A minibinder against a clostridial transcriptional repressor

The target was a transcriptional repressor from Clostridia, possibly a single domain of it: MEVHMIYSKKRELVLDYVRAACTHPTADEVYAGLRAGDADVSLATVYRNLNQLAENGALRRITTPSGPDRFDGNVTPHLHAICTCCGRVIDVPRAPLPDLCSIASAHTGMAITGMTLVFHGICSACSANNKAH

The starting design was a 93-residue minibinder: GKEEEKAMKKLLKELAKKLKKAYKKPLKKIVKALKKFGFSAKTITETFIAPPNPGEPVYIIRIGNITIIKEPGEIDVFLRLPNGKTIEVLTVN

Predicted starting complex, target first:
Amino acid sequence: MEVHMIYSKKRELVLDYVRAACTHPTADEVYAGLRAGDADVSLATVYRNLNQLAENGALRRITTPSGPDRFDGNVTPHLHAICTCCGRVIDVPRAPLPDLCSIASAHTGMAITGMTLVFHGICSACSANNKAH
Amino acid sequence: GKEEEKAMKKLLKELAKKLKKAYKKPLKKIVKALKKFGFSAKTITETFIAPPNPGEPVYIIRIGNITIIKEPGEIDVFLRLPNGKTIEVLTVN
């Protein structure tokens, strides 16, 4: 039942922005983008909605080891590679992987319901800068 | 555990007192107050976001699993739990 019409509008604005973005924005980047488009939203409202949308599965949350969370509007199965130097997140197409869940189920006796796989490395831009040092 | 939660609540109360005193001060003074509270400069990140119109700036201060958002007339403090959920633990108006 829709009892939060005004709240749902700001949530929709946040969701639509992230879904249109190809950059995996942070909360402050979403806020800046919405403000540039004349949306009347506070940063706390943006942050609150991003967390709620991620917790509800409408967005994917991407945690980084050295920076703020980023958000991905593509909730279909795919993988991420995170640059440990600059924090950039690059999409990795999900190719058929070895059936790791079945292997783990056979080994542990558990009914494996999921797996988290994230690549970590150094992006080409950071790799070029590191060679200068 | 319960000891970690109690210590975290105490930490958040002390942080709220320092933020309230620094609310209308420049961001540099807010960061300095947080350093006195025991946070290192490397664990504190800040983002200045100027509004499109004249007005007071907006800040995000990140300290581990704590996120503090300072806006005109309001400070909000969020805590990321181990289960990945984020709760709002303090609002100061």

The binder laid a sheet across target helices bearing Asp28, Tyr31, Leu43, Ala44, Tyr47, Arg48, Asn51 and Glu55, and reached the nearby Arg61, Pro68 and Asp69. All structures and binding effects described here were computed, and none was measured. Each design was made from the best one so far, the incumbent, and compared with it.

I69A+R80K was a probable large impairment. No reliable pose emerged. Binder Ile69 had rested on target Leu43, Ala44 and Tyr47, while binder Arg80 had hydrogen-bonded to Asn51 and paired with Asp69. Alanine covers less surface and lysine lacks arginine's broad hydrogen-bonding head, so either edit could have been responsible.

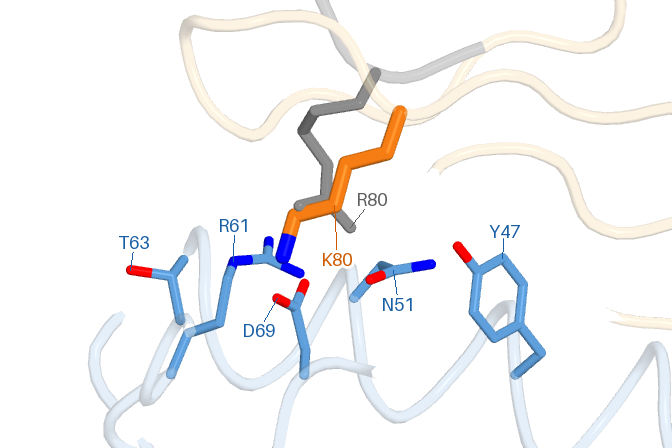
R80K overlaid near target Asn51, Arg61 and Asp69, with the old side chain gray, the new one orange and target residues blue. These views use one predicted model apiece and draw its polar contacts as dashes; the description keeps to bonds found in a majority of the models.

Under A33I+P57K, predicted binding was better, and this design became the incumbent. Neither the helix position 33 nor the loop position 57 held a lasting target contact before or after. Elsewhere, binder Glu56 gained a salt bridge to Arg35 and Phe78 met Arg48, while Thr47 left Asp28. The benefit was presumably indirect.

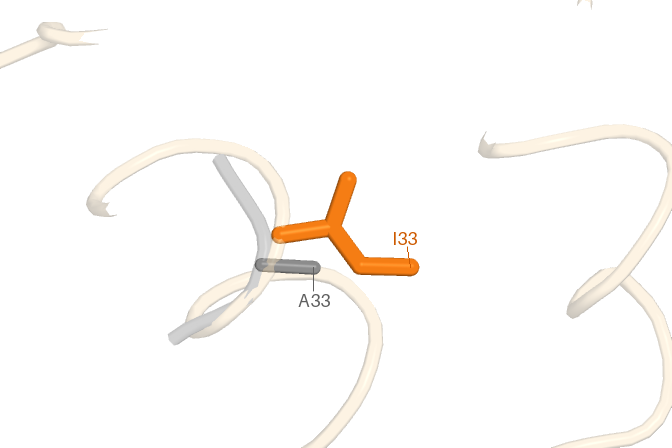
A33I in overlay, with no target residue near enough to draw.

In predicted binding, R62E+F78T was a long step backward. The complex could not be modelled with confidence. Binder Arg62 had touched Pro68, and Phe78 had lain against Tyr47 and Arg48. Threonine cannot replace an aromatic face, and glutamate may have been repelled by target Asp28, Arg62's partner in the starting design.

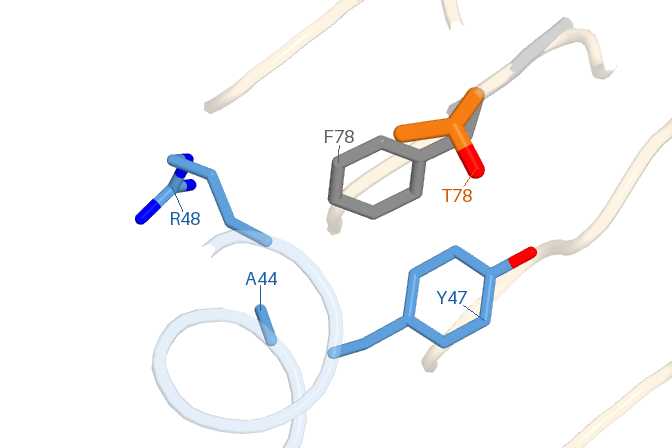
F78T overlaid beside target Ala44, Tyr47 and Arg48.

The prediction for E71L+E74D+R80Q was that binding fell sharply. No dependable pose was found. Binder Glu71 had accepted hydrogen bonds from the backbone of Leu43 and Ala44, which leucine cannot do, and glutamine removed Arg80's charge opposite Asp69. Binder Glu74 had only grazed Ser42 and Ala44, making it the least likely cause.

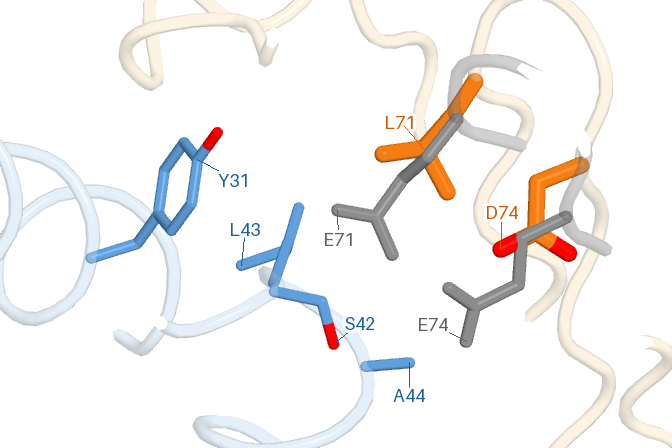
E71L and E74D overlaid near target Ser42, Leu43 and Ala44.

The I49P+I69V+F78Y variant probably bound far less strongly. Its placement was uncertain. Proline can disrupt a strand, here where binder Ile49 had met Asp28 and Tyr31. The other edits were conservative, but both altered side chains lying on target Tyr47, where the fit may have been exacting.

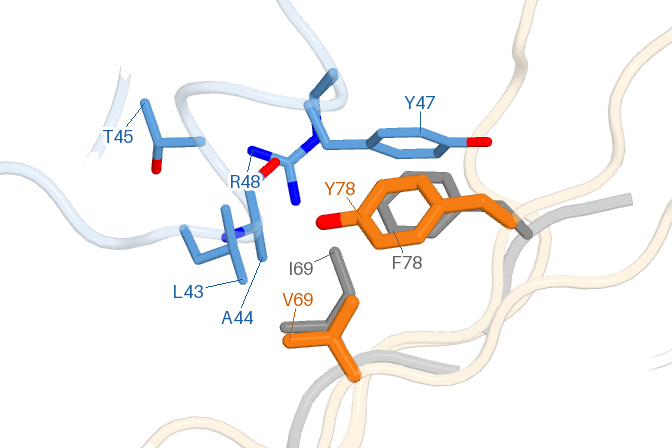
F78Y and I69V overlaid near target Leu43, Ala44, Tyr47 and Arg48.

Upon K18V+I49P+I60K, the complex was predicted to form less readily. Binder Lys60 formed a salt bridge with Asp28 in place of isoleucine's packing on Leu43, and Pro49 traded side-chain packing for a backbone hydrogen bond to Tyr31. Position 18 stayed off the interface. Binder Phe48 reached Asp28 and Leu43, but Glu46 approached the like-charged Asp28, and contacts with Arg35, Pro68 and Asn51 lapsed. The new salt bridge apparently did not repay these changes.

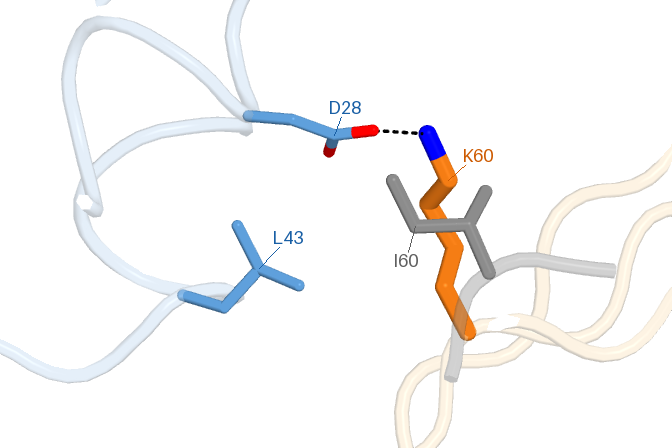
I60K beside target Asp28 and Leu43.

I49K+R62D+I69V was a probable severe impairment. The model settled on no trustworthy pose. Binder Ile49 had packed on Asp28 and Tyr31, and Arg62 on Pro68. An acid at 62 and a shortened side chain at 69, over Leu43 and Tyr47, both echoed earlier losses, though neither was isolated.

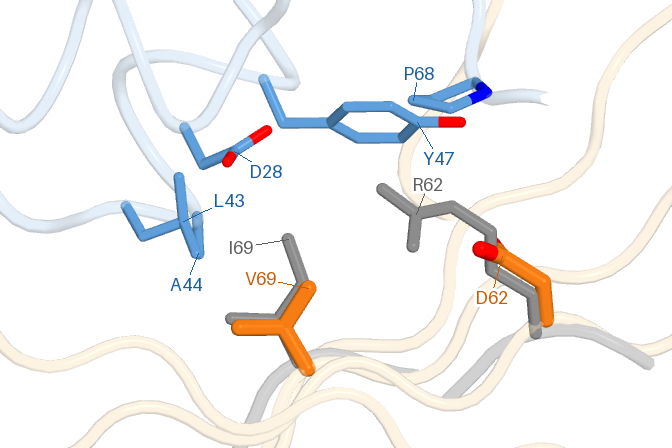
I69V and R62D overlaid near target Asp28, Leu43, Tyr47 and Pro68.

Under I60D+R80P+E88W, predicted binding was much worse. No convincing complex remained. Aspartate put a negative charge where binder Ile60 had covered Leu43, close to Asp28. Proline removed Arg80's polar links and could distort its strand, and tryptophan could not keep Glu88's salt bridge to Arg48.

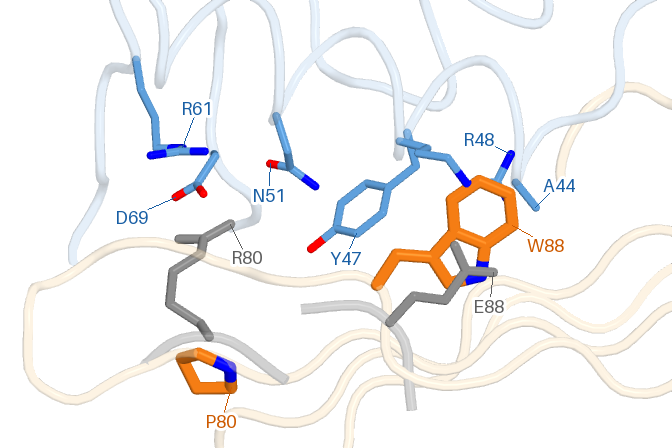
E88W and R80P overlaid near target Arg48, Asn51, Arg61 and Asp69.

In predicted binding, R62F+E71N+R80Q fell far behind the incumbent. The binder had no assured position. Asparagine may have been too short to reach the target backbone as Glu71 had, and glutamine again lacked the charge to pair with Asp69. The effect of phenylalanine at 62, beside Pro68, could not be separated from these.

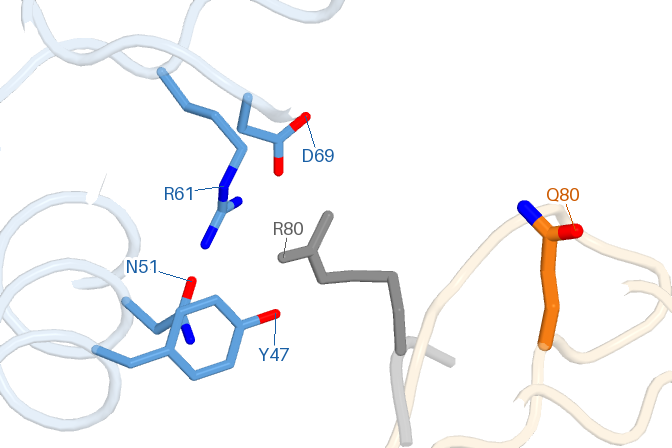
R80Q overlaid near target Asn51, Arg61 and Asp69.

For F78E+T86N, the computed verdict was that binding was far down. No pose was credible. Glutamate might in principle pair with target Arg48, but it gave up the binder ring that had covered Tyr47. Binder Thr86 had packed on Asn51 and made a backbone hydrogen bond with Glu55, and asparagine, less suited to strands, may have unsettled both.

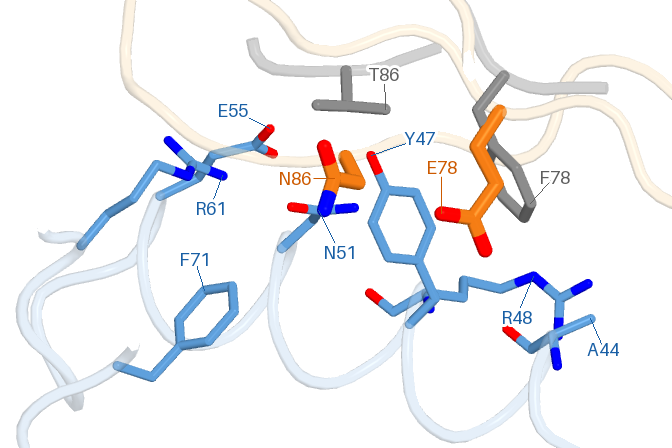
F78E and T86N overlaid near target Tyr47, Arg48, Asn51 and Glu55.

The I49K+R62F variant probably bound about as strongly as the incumbent, which was retained. Binder Lys49 let go of Asp28 and Tyr31, while Phe62 kept the packing on Pro68. Binder Pro52 moved from Arg35 to Tyr31, which also gained a hydrogen bond from Glu56, although the Phe78–Arg48 and Arg80–Asn51 contacts disappeared. This tolerance suggested that the earlier losses involving I49K or R62F owed more to their companion edits.

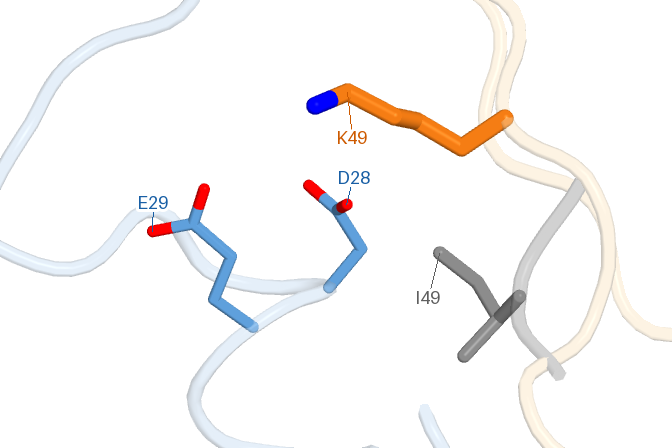
I49K in overlay near target Asp28 and Glu29.

Upon E56K+E71L, the complex was predicted to form far less readily. The binder adopted a different pose. Its Lys56 met Ala36 and paired with Asp38, where glutamate had paired with Arg35, and Leu71 lay on Arg35 and Ala36, away from the Leu43 and Ala44 backbone. Losing that anchor could explain the shift, though the charge reversal may have contributed.

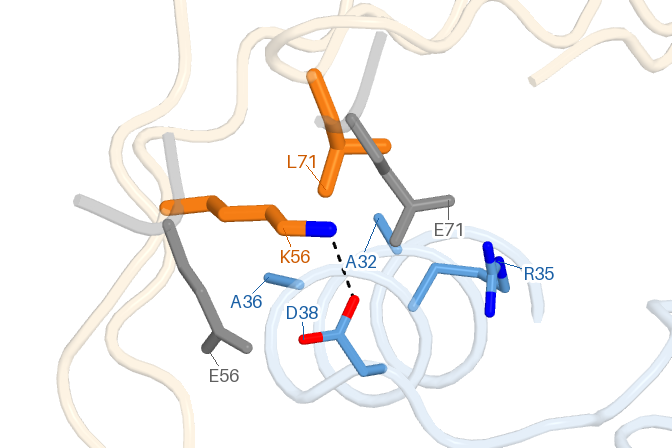
E71L and E56K in overlay near target Arg35, Ala36 and Asp38.

Y23R+I60M+T67I was a probable wash, and the incumbent stood. Binder Met60 still covered Leu43, and Ile67 still touched Tyr47, though without threonine's hydrogen bond. Position 23 remained away from the target. Arg62 left Pro68, and Arg80 lost its hold on Asn51 and Arg61. Preserved nonpolar packing seemed enough to absorb these losses.

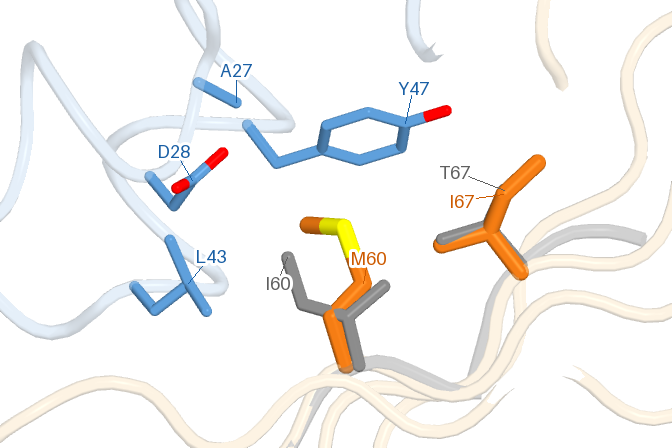
I60M and T67I near target Asp28, Leu43 and Tyr47.

Under T67F+E71L+E88W, predicted binding was much worse. No secure pose was obtained. The binder lost the groups that had bonded to Tyr47, to the Leu43 and Ala44 backbone, and to Arg48. Since the hydroxyl at 67 had just appeared dispensable, the missing carboxylates or the added bulk were likelier causes.

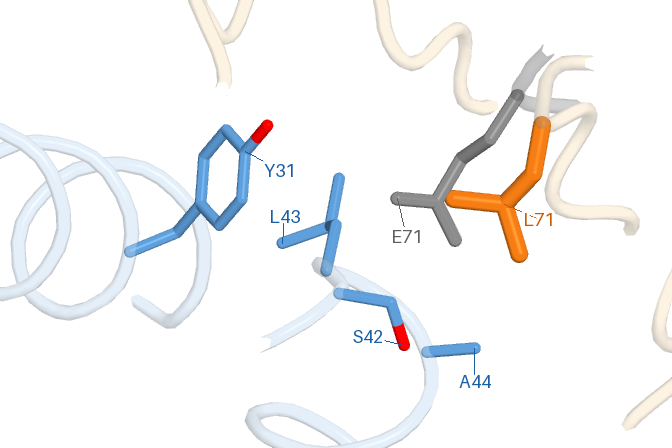
E71L overlaid near target Ser42, Leu43 and Ala44.

In predicted binding, L11K+P51A+I60M was an improvement, and it became the incumbent. Binder Met60 kept the contact with Leu43, and Ile49 now joined it there, while Pro52 and Glu56 released Arg35. Positions 11 and 51 made no persistent target contact. Fuller cover of Leu43 may have helped, but I60M had also appeared in a neutral design and could not be credited alone.

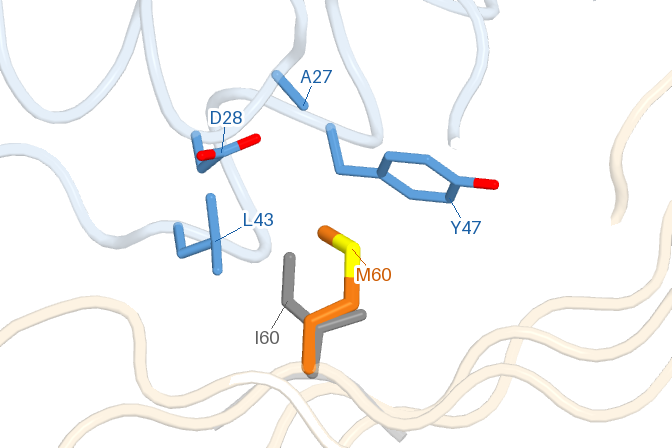
I60M near target Asp28, Leu43 and Tyr47.

The prediction for I69W+R80L+T86K was a steep drop in binding. The pose was again unresolved. Tryptophan may have overfilled the space binder Ile69 occupied among Leu43, Ala44 and Tyr47. Leucine could not reproduce Arg80's bonds to Asn51 and Asp69, and lysine replaced the compact Thr86 against Asn51.

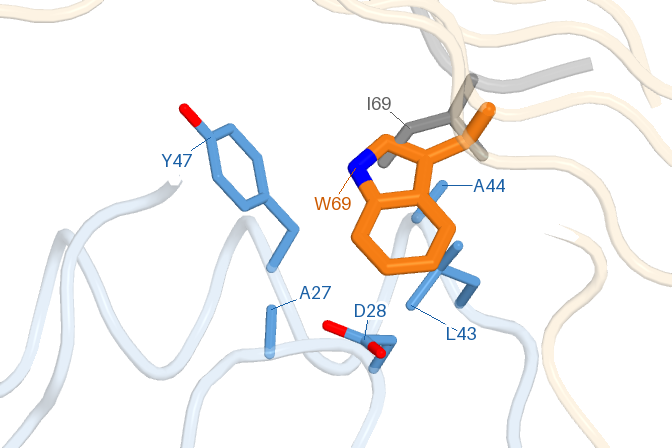
I69W overlaid near target Leu43, Ala44 and Tyr47.

The best design carried A33I+P57K and L11K+P51A+I60M. It was predicted to bind far better than the start, with a confidently modelled interface, and had this sequence: GKEEEKAMKKKLKELAKKLKKAYKKPLKKIVKILKKFGFSAKTITETFIAAPNPGEKVYMIRIGNITIIKEPGEIDVFLRLPNGKTIEVLTVN

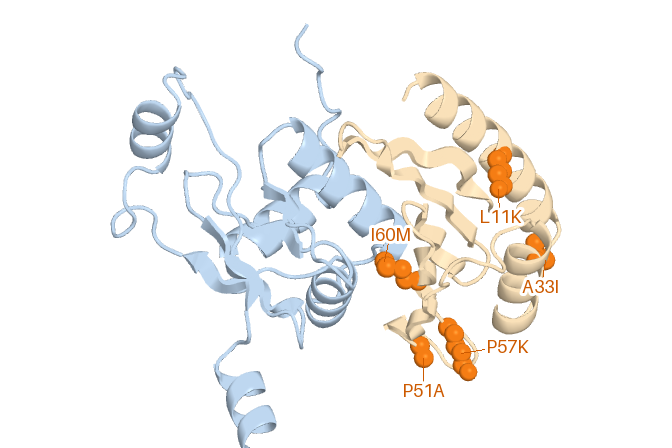
The final complex, with the target pale blue, the binder pale orange and side chains differing from the start as orange spheres.

The predictions favored a nonpolar cover for target Leu43, Ala44 and Tyr47, supplied by binder Ile69 and Phe78 and extended by Ile49, Val58 and methionine or isoleucine at 60. Polar anchors surrounded it: Glu71 on the Leu43 and Ala44 backbone, Asp76 and Glu88 on Arg48, Arg80 on Asn51 and Asp69, and the backbone at Gly84 and Thr86 on Arg61 and Glu55. Every design altering 69, 71, 78 or 80 fared far worse, although none changed one of them alone.

The predictions argued against resizing 69 or 78, removing the charge at 71 or 80, and placing a charge at 60, an acid at 62 or a proline in the contacting strands. They left room for lysine at 49, phenylalanine at 62 and isoleucine at 67, and did not require contact with target Arg35. Both gains came in designs that kept the central contacts and included edits away from the interface.